# Side-chain edits in a minibinder for a Bifidobacterium epimerase/isomerase

The starting design was a 65-residue, three-helix minibinder set against a largely helical surface of an AGE family epimerase/isomerase from Bifidobacterium.

Target sequence: MTAAYAPEAYVFGSPENHDLLEAESNELLHFGHRFPAPNGGSTWLDDRGNPDPSHGIQTWITCRMAHVYTLGAIHGEPDAEELVDKALDGLRGPLHDDVNGGWYPSITADGTPEAGKVCYTHAFVILAATSATLIGRPGATELLADALDTANAHFW

Starting design: MGFFEELVDELFNASDEEQEEAIARIRPKIKNKLREKNPDLSDEEIEEFTDLIVESVKLQVEILK

Folding the sequences together gives this model.
Amino acid sequence: MTAAYAPEAYVFGSPENHDLLEAESNELLHFGHRFPAPNGGSTWLDDRGNPDPSHGIQTWITCRMAHVYTLGAIHGEPDAEELVDKALDGLRGPLHDDVNGGWYPSITADGTPEAGKVCYTHAFVILAATSATLIGRPGATELLADALDTANAHFW
Amino acid sequence: MGFFEELVDELFNASDEEQEEAIARIRPKIKNKLREKNPDLSDEEIEEFTDLIVESVKLQVEILK
Repeated sequence: MTAAYAPEAYVFGSPENHDLLEAESNELLHFGHRFPAPNGGSTWLDDRGNPDPSHGIQTWITCRMAHVYTLGAIHGEPDAEELVDKALDGLRGPLHDDVNGGWYPSITADGTPEAGKVCYTHAFVILAATSATLIGRPGATELLADALDTANAHFW
Repeated sequence: MGFFEELVDELFNASDEEQEEAIARIRPKIKNKLREKNPDLSDEEIEEFTDLIVESVKLQVEILK
């Protein structure tokens, strides 16, 4: 992978990190409005913070954004629910394999999927769908049921 | 039962006082499965992904309550 990772938002679940997460969540909300692709999901950003369509849409980034913005919504950040919904659009749409089930690791900006599905991708979809279900987002419970069924039957 | 349902069940049935012990029991199950199914992951990635999956299980328990 050549692009810088977008924000590492994975210091969560620790009580002492709540204040740090709140401050980082505000910055991530401003930064995160640059991630959404037109059809949902999250793109890579280049060194200047601009979308880089050459890397396509990544399932694990999309899922991390759904989880991070769920935490933002819980803390009362405006627009966080909208960002969760945009991530779910990607997971319920172009990132999902409607024919064979499960989720691609990535797709190009025009929708061409990466070959091969991997175990950990599906754990990320479970995290995203669980997060979105916790805050009542439309479609989240259905996504969670599908993600659990798929992961348990085929990948885990 | 499926892999994730088993983890959720273990944490859901643990009391508040038993939560740390229950997490300690599920972490090696997650790590072992990650290594088995994802042989290219580094030890650092295994730890990171295990933490995220534990968080996912904890959130699933919250939904059930």

Binder helix 1 placed F3 against target W156 and F4 against target I126, L148, A151 and W156. Helix 2 and the following loop reached target C119, Y120 and W156, while helix 3 ran along the target from Y120 to T133. All structures were models, and every statement about binding was a prediction from a computed interface, not a measurement. Each candidate was made from, and compared with, the best design so far, called the parent.

## Helix 1 and the C-terminal end

The first candidate combined F to A at position 3 with L to F at position 59, and its predicted affinity was far lower. Binder F3 had rested on target W156, while L59 had only grazed target H67, L127, T130, S131 and L134. The candidate could not be placed reliably. Losing an aromatic contact or crowding position 59 could each have been responsible.

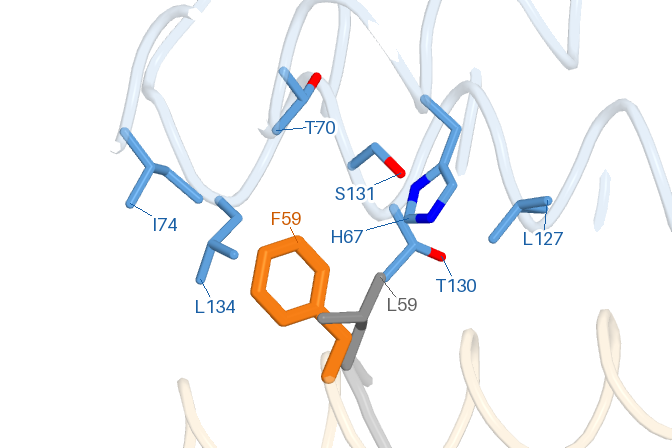
L to F at position 59, overlaid on the parent's pose near target H67, T130 and L134, with the old side chain gray, the new one orange and target residues blue. In every panel, a dashed line is a polar contact in that particular model; the text goes by what most predictions agree on, which may be fewer bonds.

K to R at position 65 was expected to enhance affinity. Neither side chain held a steady target contact. Elsewhere, binder F4 traded target L148 for A123, and binder E55 met target H67, so any benefit was probably indirect. R65 was carried forward.

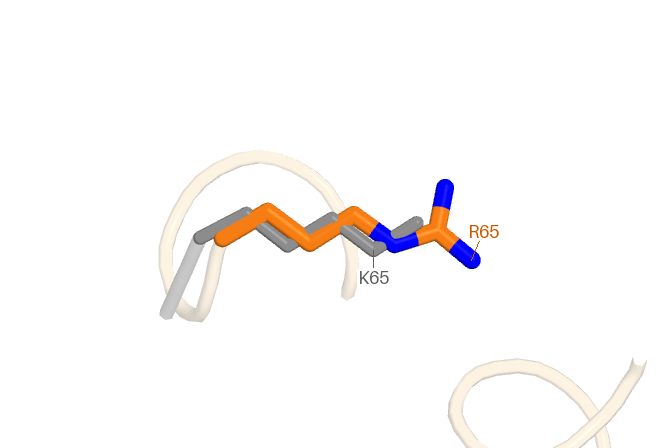
K to R at position 65, with no target residue near enough to draw.

Pairing E to Q at position 5 with L to H at position 59 was predicted to be deleterious. Binder H59 lay against target H67, T130, S131 and L134 and hydrogen-bonded to S131, but Q5 lost the hydrogen bond from E5 to target N152. The new contacts may not have repaid that loss, or the cost of partly burying a polar ring.

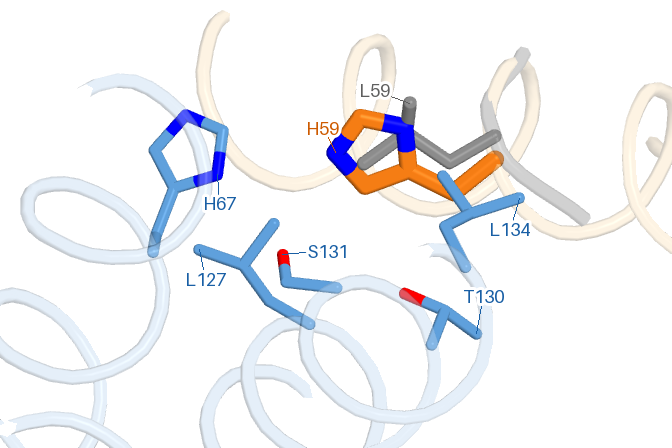
L to H at position 59, beside target H67, T130, S131 and L134.

## The contacts around target W156

The next candidate, K to Y at position 33 with N to L at position 38, was expected to reduce affinity sharply. Binder K33 had lain against target W156, and N38 had hydrogen-bonded to the backbone of target Y120. No dependable binding arrangement emerged. Leucine's side chain cannot form such a bond, though the tyrosine may also have contributed.

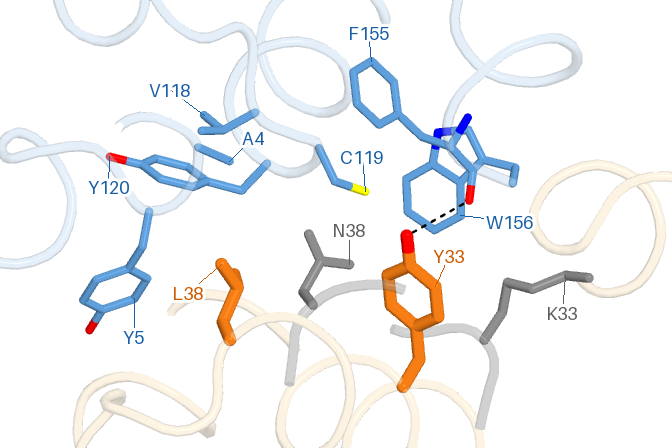
K to Y at position 33 and N to L at position 38, near target C119, Y120 and W156.

F to A at position 4 with I to A at position 63 was also expected to hurt badly. Binder F4 had touched target A123, I126, A151 and W156, and I63 had covered target T130, T133 and L134. The model no longer settled on a placement, plausibly because nonpolar surface had been stripped from two separate patches.

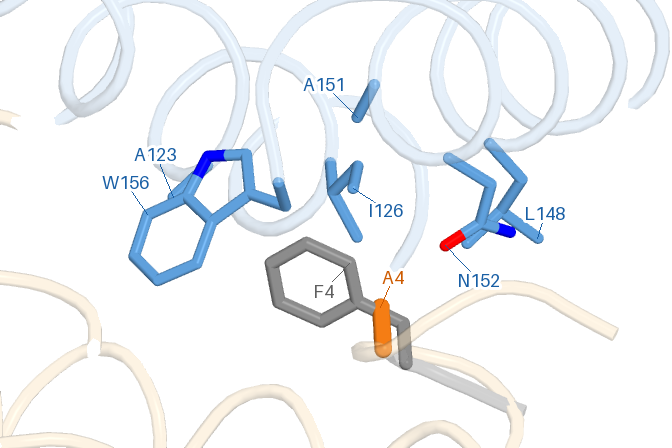
F to A at position 4, overlaid on the parent's pose among target A123, I126, A151 and W156.

With F to W at position 4 and Q to R at position 60, predicted affinity was higher. Binder W4 sat against target I126 and L148, while R60 only skimmed target T130, which Q60 had contacted. The binder shifted: K37 moved from target C119 to F155, N38 hydrogen-bonded to the F155 backbone, and L41 reached C119. Binder L34 left target W156, and F3 lost its backbone bond to target N152. The larger indole may have reseated the binder, but its effect was not isolated. Both edits entered the parent.

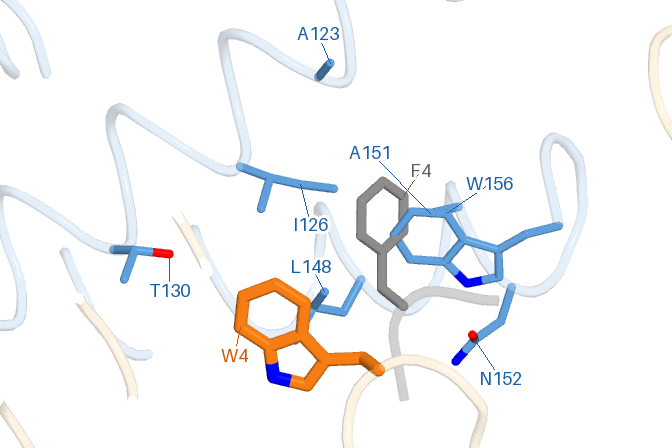
F to W at position 4, near target I126, L148 and W156.

L to F at position 34, on its own, was predicted to be deleterious. Binder L34 had by then only brushed target C119 and F155, whereas F34 lay against target W156. That added contact did not explain the decline.

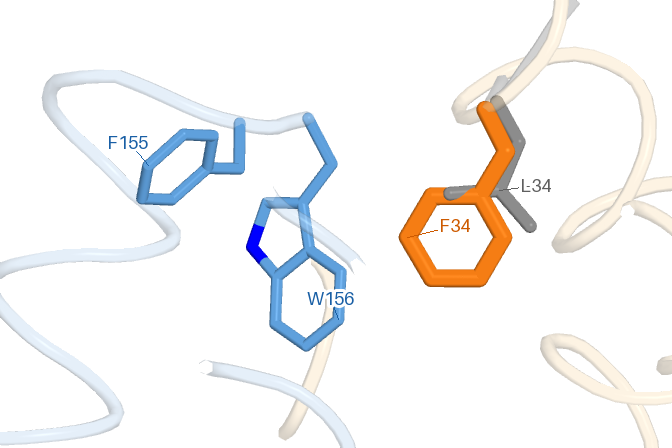
L to F at position 34, with the parent overlaid on the new pose beside target F155 and W156.

Predicted affinity was much lower for F to W at position 3 together with K to W at position 33. Both tryptophans kept the old contacts with target W156, and binder W3 added target L148 and a hydrogen bond to N152. However, the binder moved, parting its L41 from target C119 and its I53 from target I126. Two bulky rings around W156 may have levered those contacts apart.

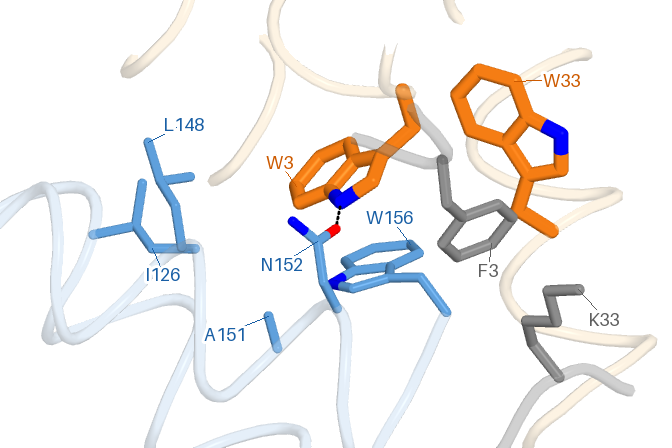
F to W at position 3 and K to W at position 33, near target L148, N152 and W156.

## Helix 3 and its flanking contacts

L to I at position 59 was predicted to be neutral. Binder L59 had touched target S131, whereas I59 met target F12, T130 and L134. The site seemed to accept either aliphatic shape, and the parent kept its leucine.

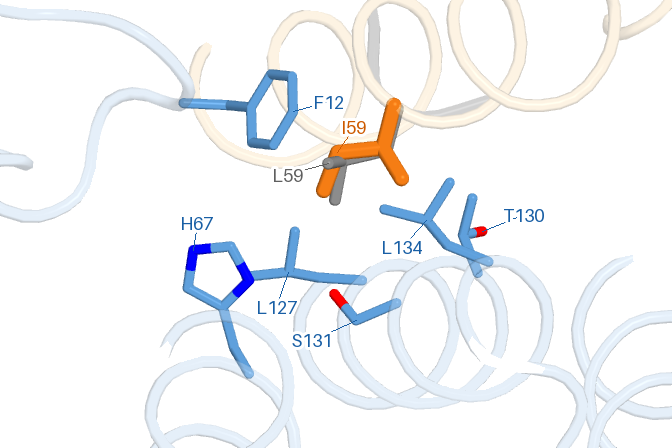
L to I at position 59, near target F12, T130, S131 and L134.

E to R at position 55 was expected to reduce affinity greatly. Binder E55 had rested against target L127, and with arginine the complex became uncertain. Reversed charge or added length could have been the cause, which that nonpolar contact alone could not establish.

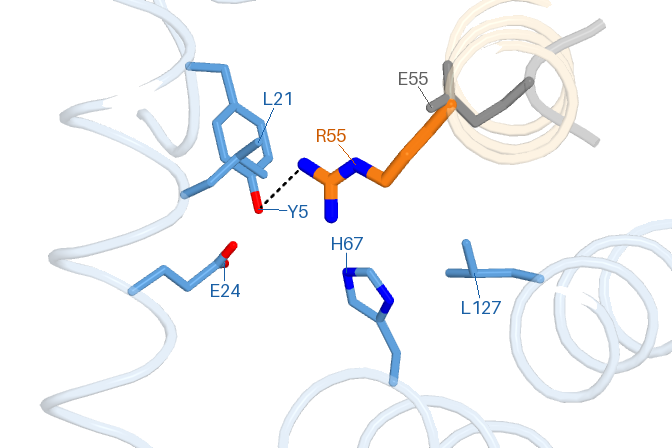
E to R at position 55, near target E24, H67 and L127.

Combining K to E at position 33 with N to Y at position 38 was predicted to be strongly deleterious. The parent's K33 had lain along target W156 and its N38 had bonded to the target F155 backbone, but the candidate had no trustworthy placement. Glutamate offers an indole less aliphatic surface than lysine does, and tyrosine could hardly reproduce asparagine's short reach.

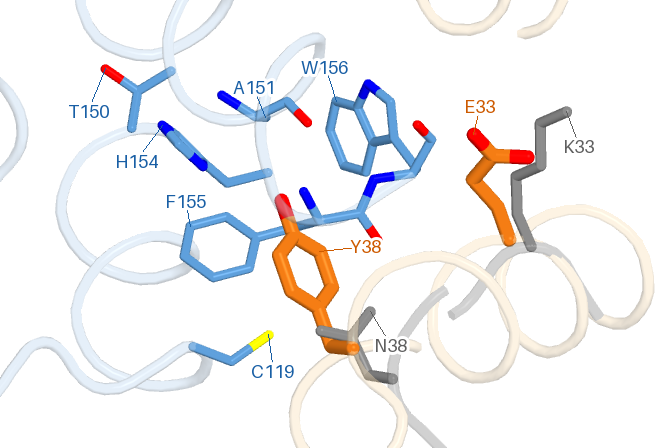
K to E at position 33 and N to Y at position 38, overlaid on the parent's pose near target C119, F155 and W156.

W back to F at position 4, with L to H at position 59, gave a far lower predicted affinity. Binder W4 had contacted target I126 and L148, and L59 target S131; the new complex was unresolved. Histidine had now featured in two unfavorable pairs, although the smaller ring at position 4 was an equally possible cause.

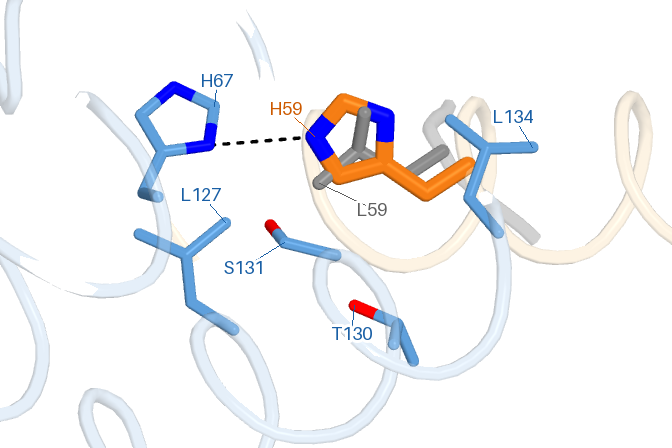
L to H at position 59, near target H67, L127 and S131.

F to I at position 3 with E to V at position 55 was expected to hurt considerably. Binder F3 had leaned on target W156 and E55 on target L127, and the candidate docked unconvincingly. Both replacements are beta-branched, which can disfavor a helix, and either might have fitted its site poorly.

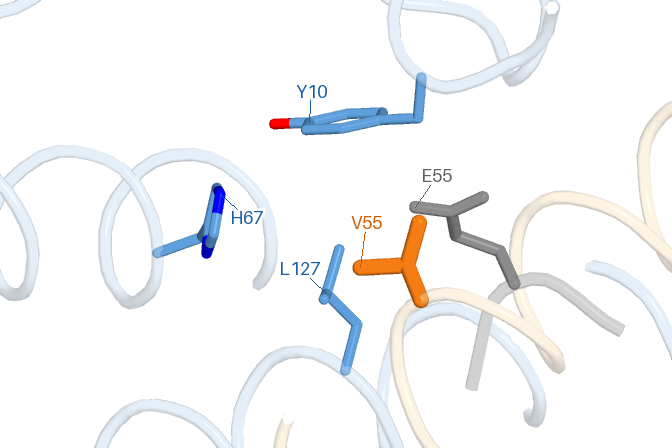
E to V at position 55, near target Y10, H67 and L127.

F to L at position 3 with L to I at position 59 was expected to help. Binder L3 preserved the contact with target W156, and I59 moved from target S131 to T130 and L134. Because I59 alone had been neutral in this parent, the gain probably came from L3 or from the combination. Leucine may have fitted beside W156 more easily than a rigid ring. Both edits were retained.

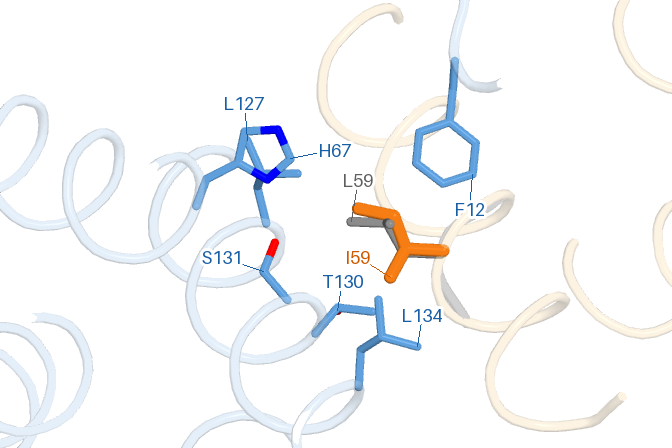
L to I at position 59, near target T130, S131 and L134.

K to L at position 33 with S to P at position 56 was predicted to be highly deleterious. Binder K33 had touched target W156, S56 had hydrogen-bonded to the target L127 backbone, and the candidate's position was ill defined. Proline lacks the hydroxyl and tends to kink a helix, making it a likely but unproven cause.

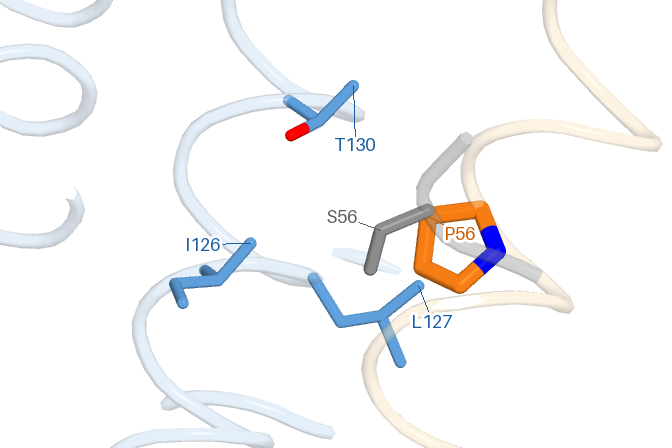
S to P at position 56, overlaid on the parent's pose near target I126, L127 and T130.

For K to Y at position 37 with S to D at position 56, predicted affinity fell steeply. Binder K37 had spanned target F155 and W156, with S56 bonded to the target L127 backbone. No credible complex was obtained. Aspartate would put a charge on a nonpolar surface and normally cannot donate a side-chain hydrogen bond, while tyrosine may have crowded the target's rings.

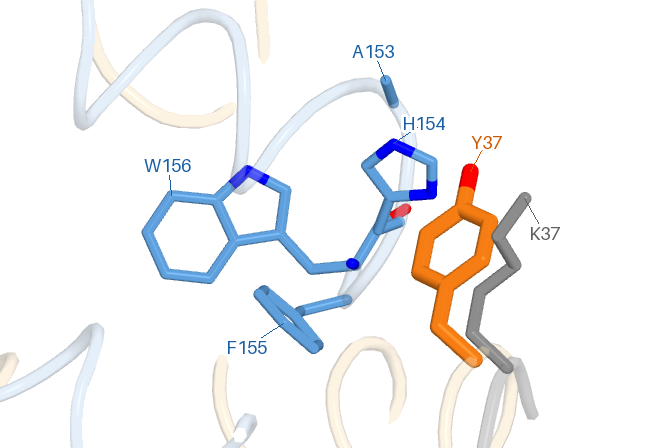
K to Y at position 37, overlaid on the parent's pose near target F155 and W156.

## The interface as a whole

The best design carried L3, W4, I59, R60 and R65. Its interface was modeled with confidence, and its predicted affinity was far higher than that of the starting design.

Final design: MGLWEELVDELFNASDEEQEEAIARIRPKIKNKLREKNPDLSDEEIEEFTDLIVESVKIRVEILR

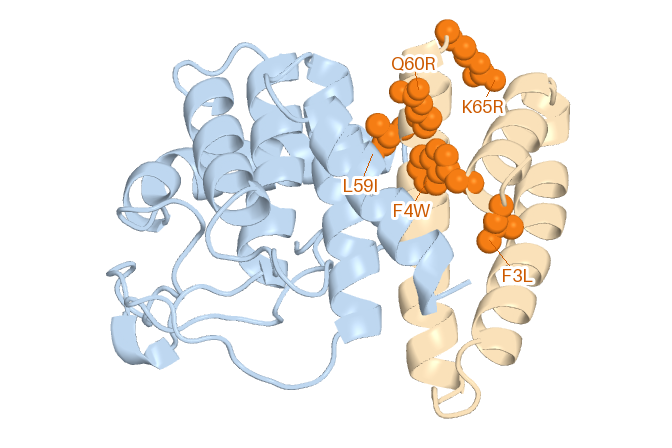
The final complex, with the target pale blue, the binder pale orange and the side chains that differ from the start as orange spheres.

The predictions favored a mostly nonpolar interface. Target W156 was enclosed by binder L3, K33, K37, F49 and I53, while a large aromatic at binder position 4 covered target I126 and L148. Binder F49, L52 and I53, which were never edited, lay over target A123 and its neighbors. Aliphatic side chains at binder positions 59 and 63 suited the stretch from target T130 to L134. Small polar residues at binder positions 38 and 56 supplied hydrogen bonds to the backbones of target F155 and L127.

The predictions argued against extra aromatic bulk around target W156 and against arginine in place of binder E55. On the weaker evidence of paired edits, they also disfavored alanine at nonpolar contacts, histidine or phenylalanine at binder position 59, and replacing binder K33, K37, N38 or S56.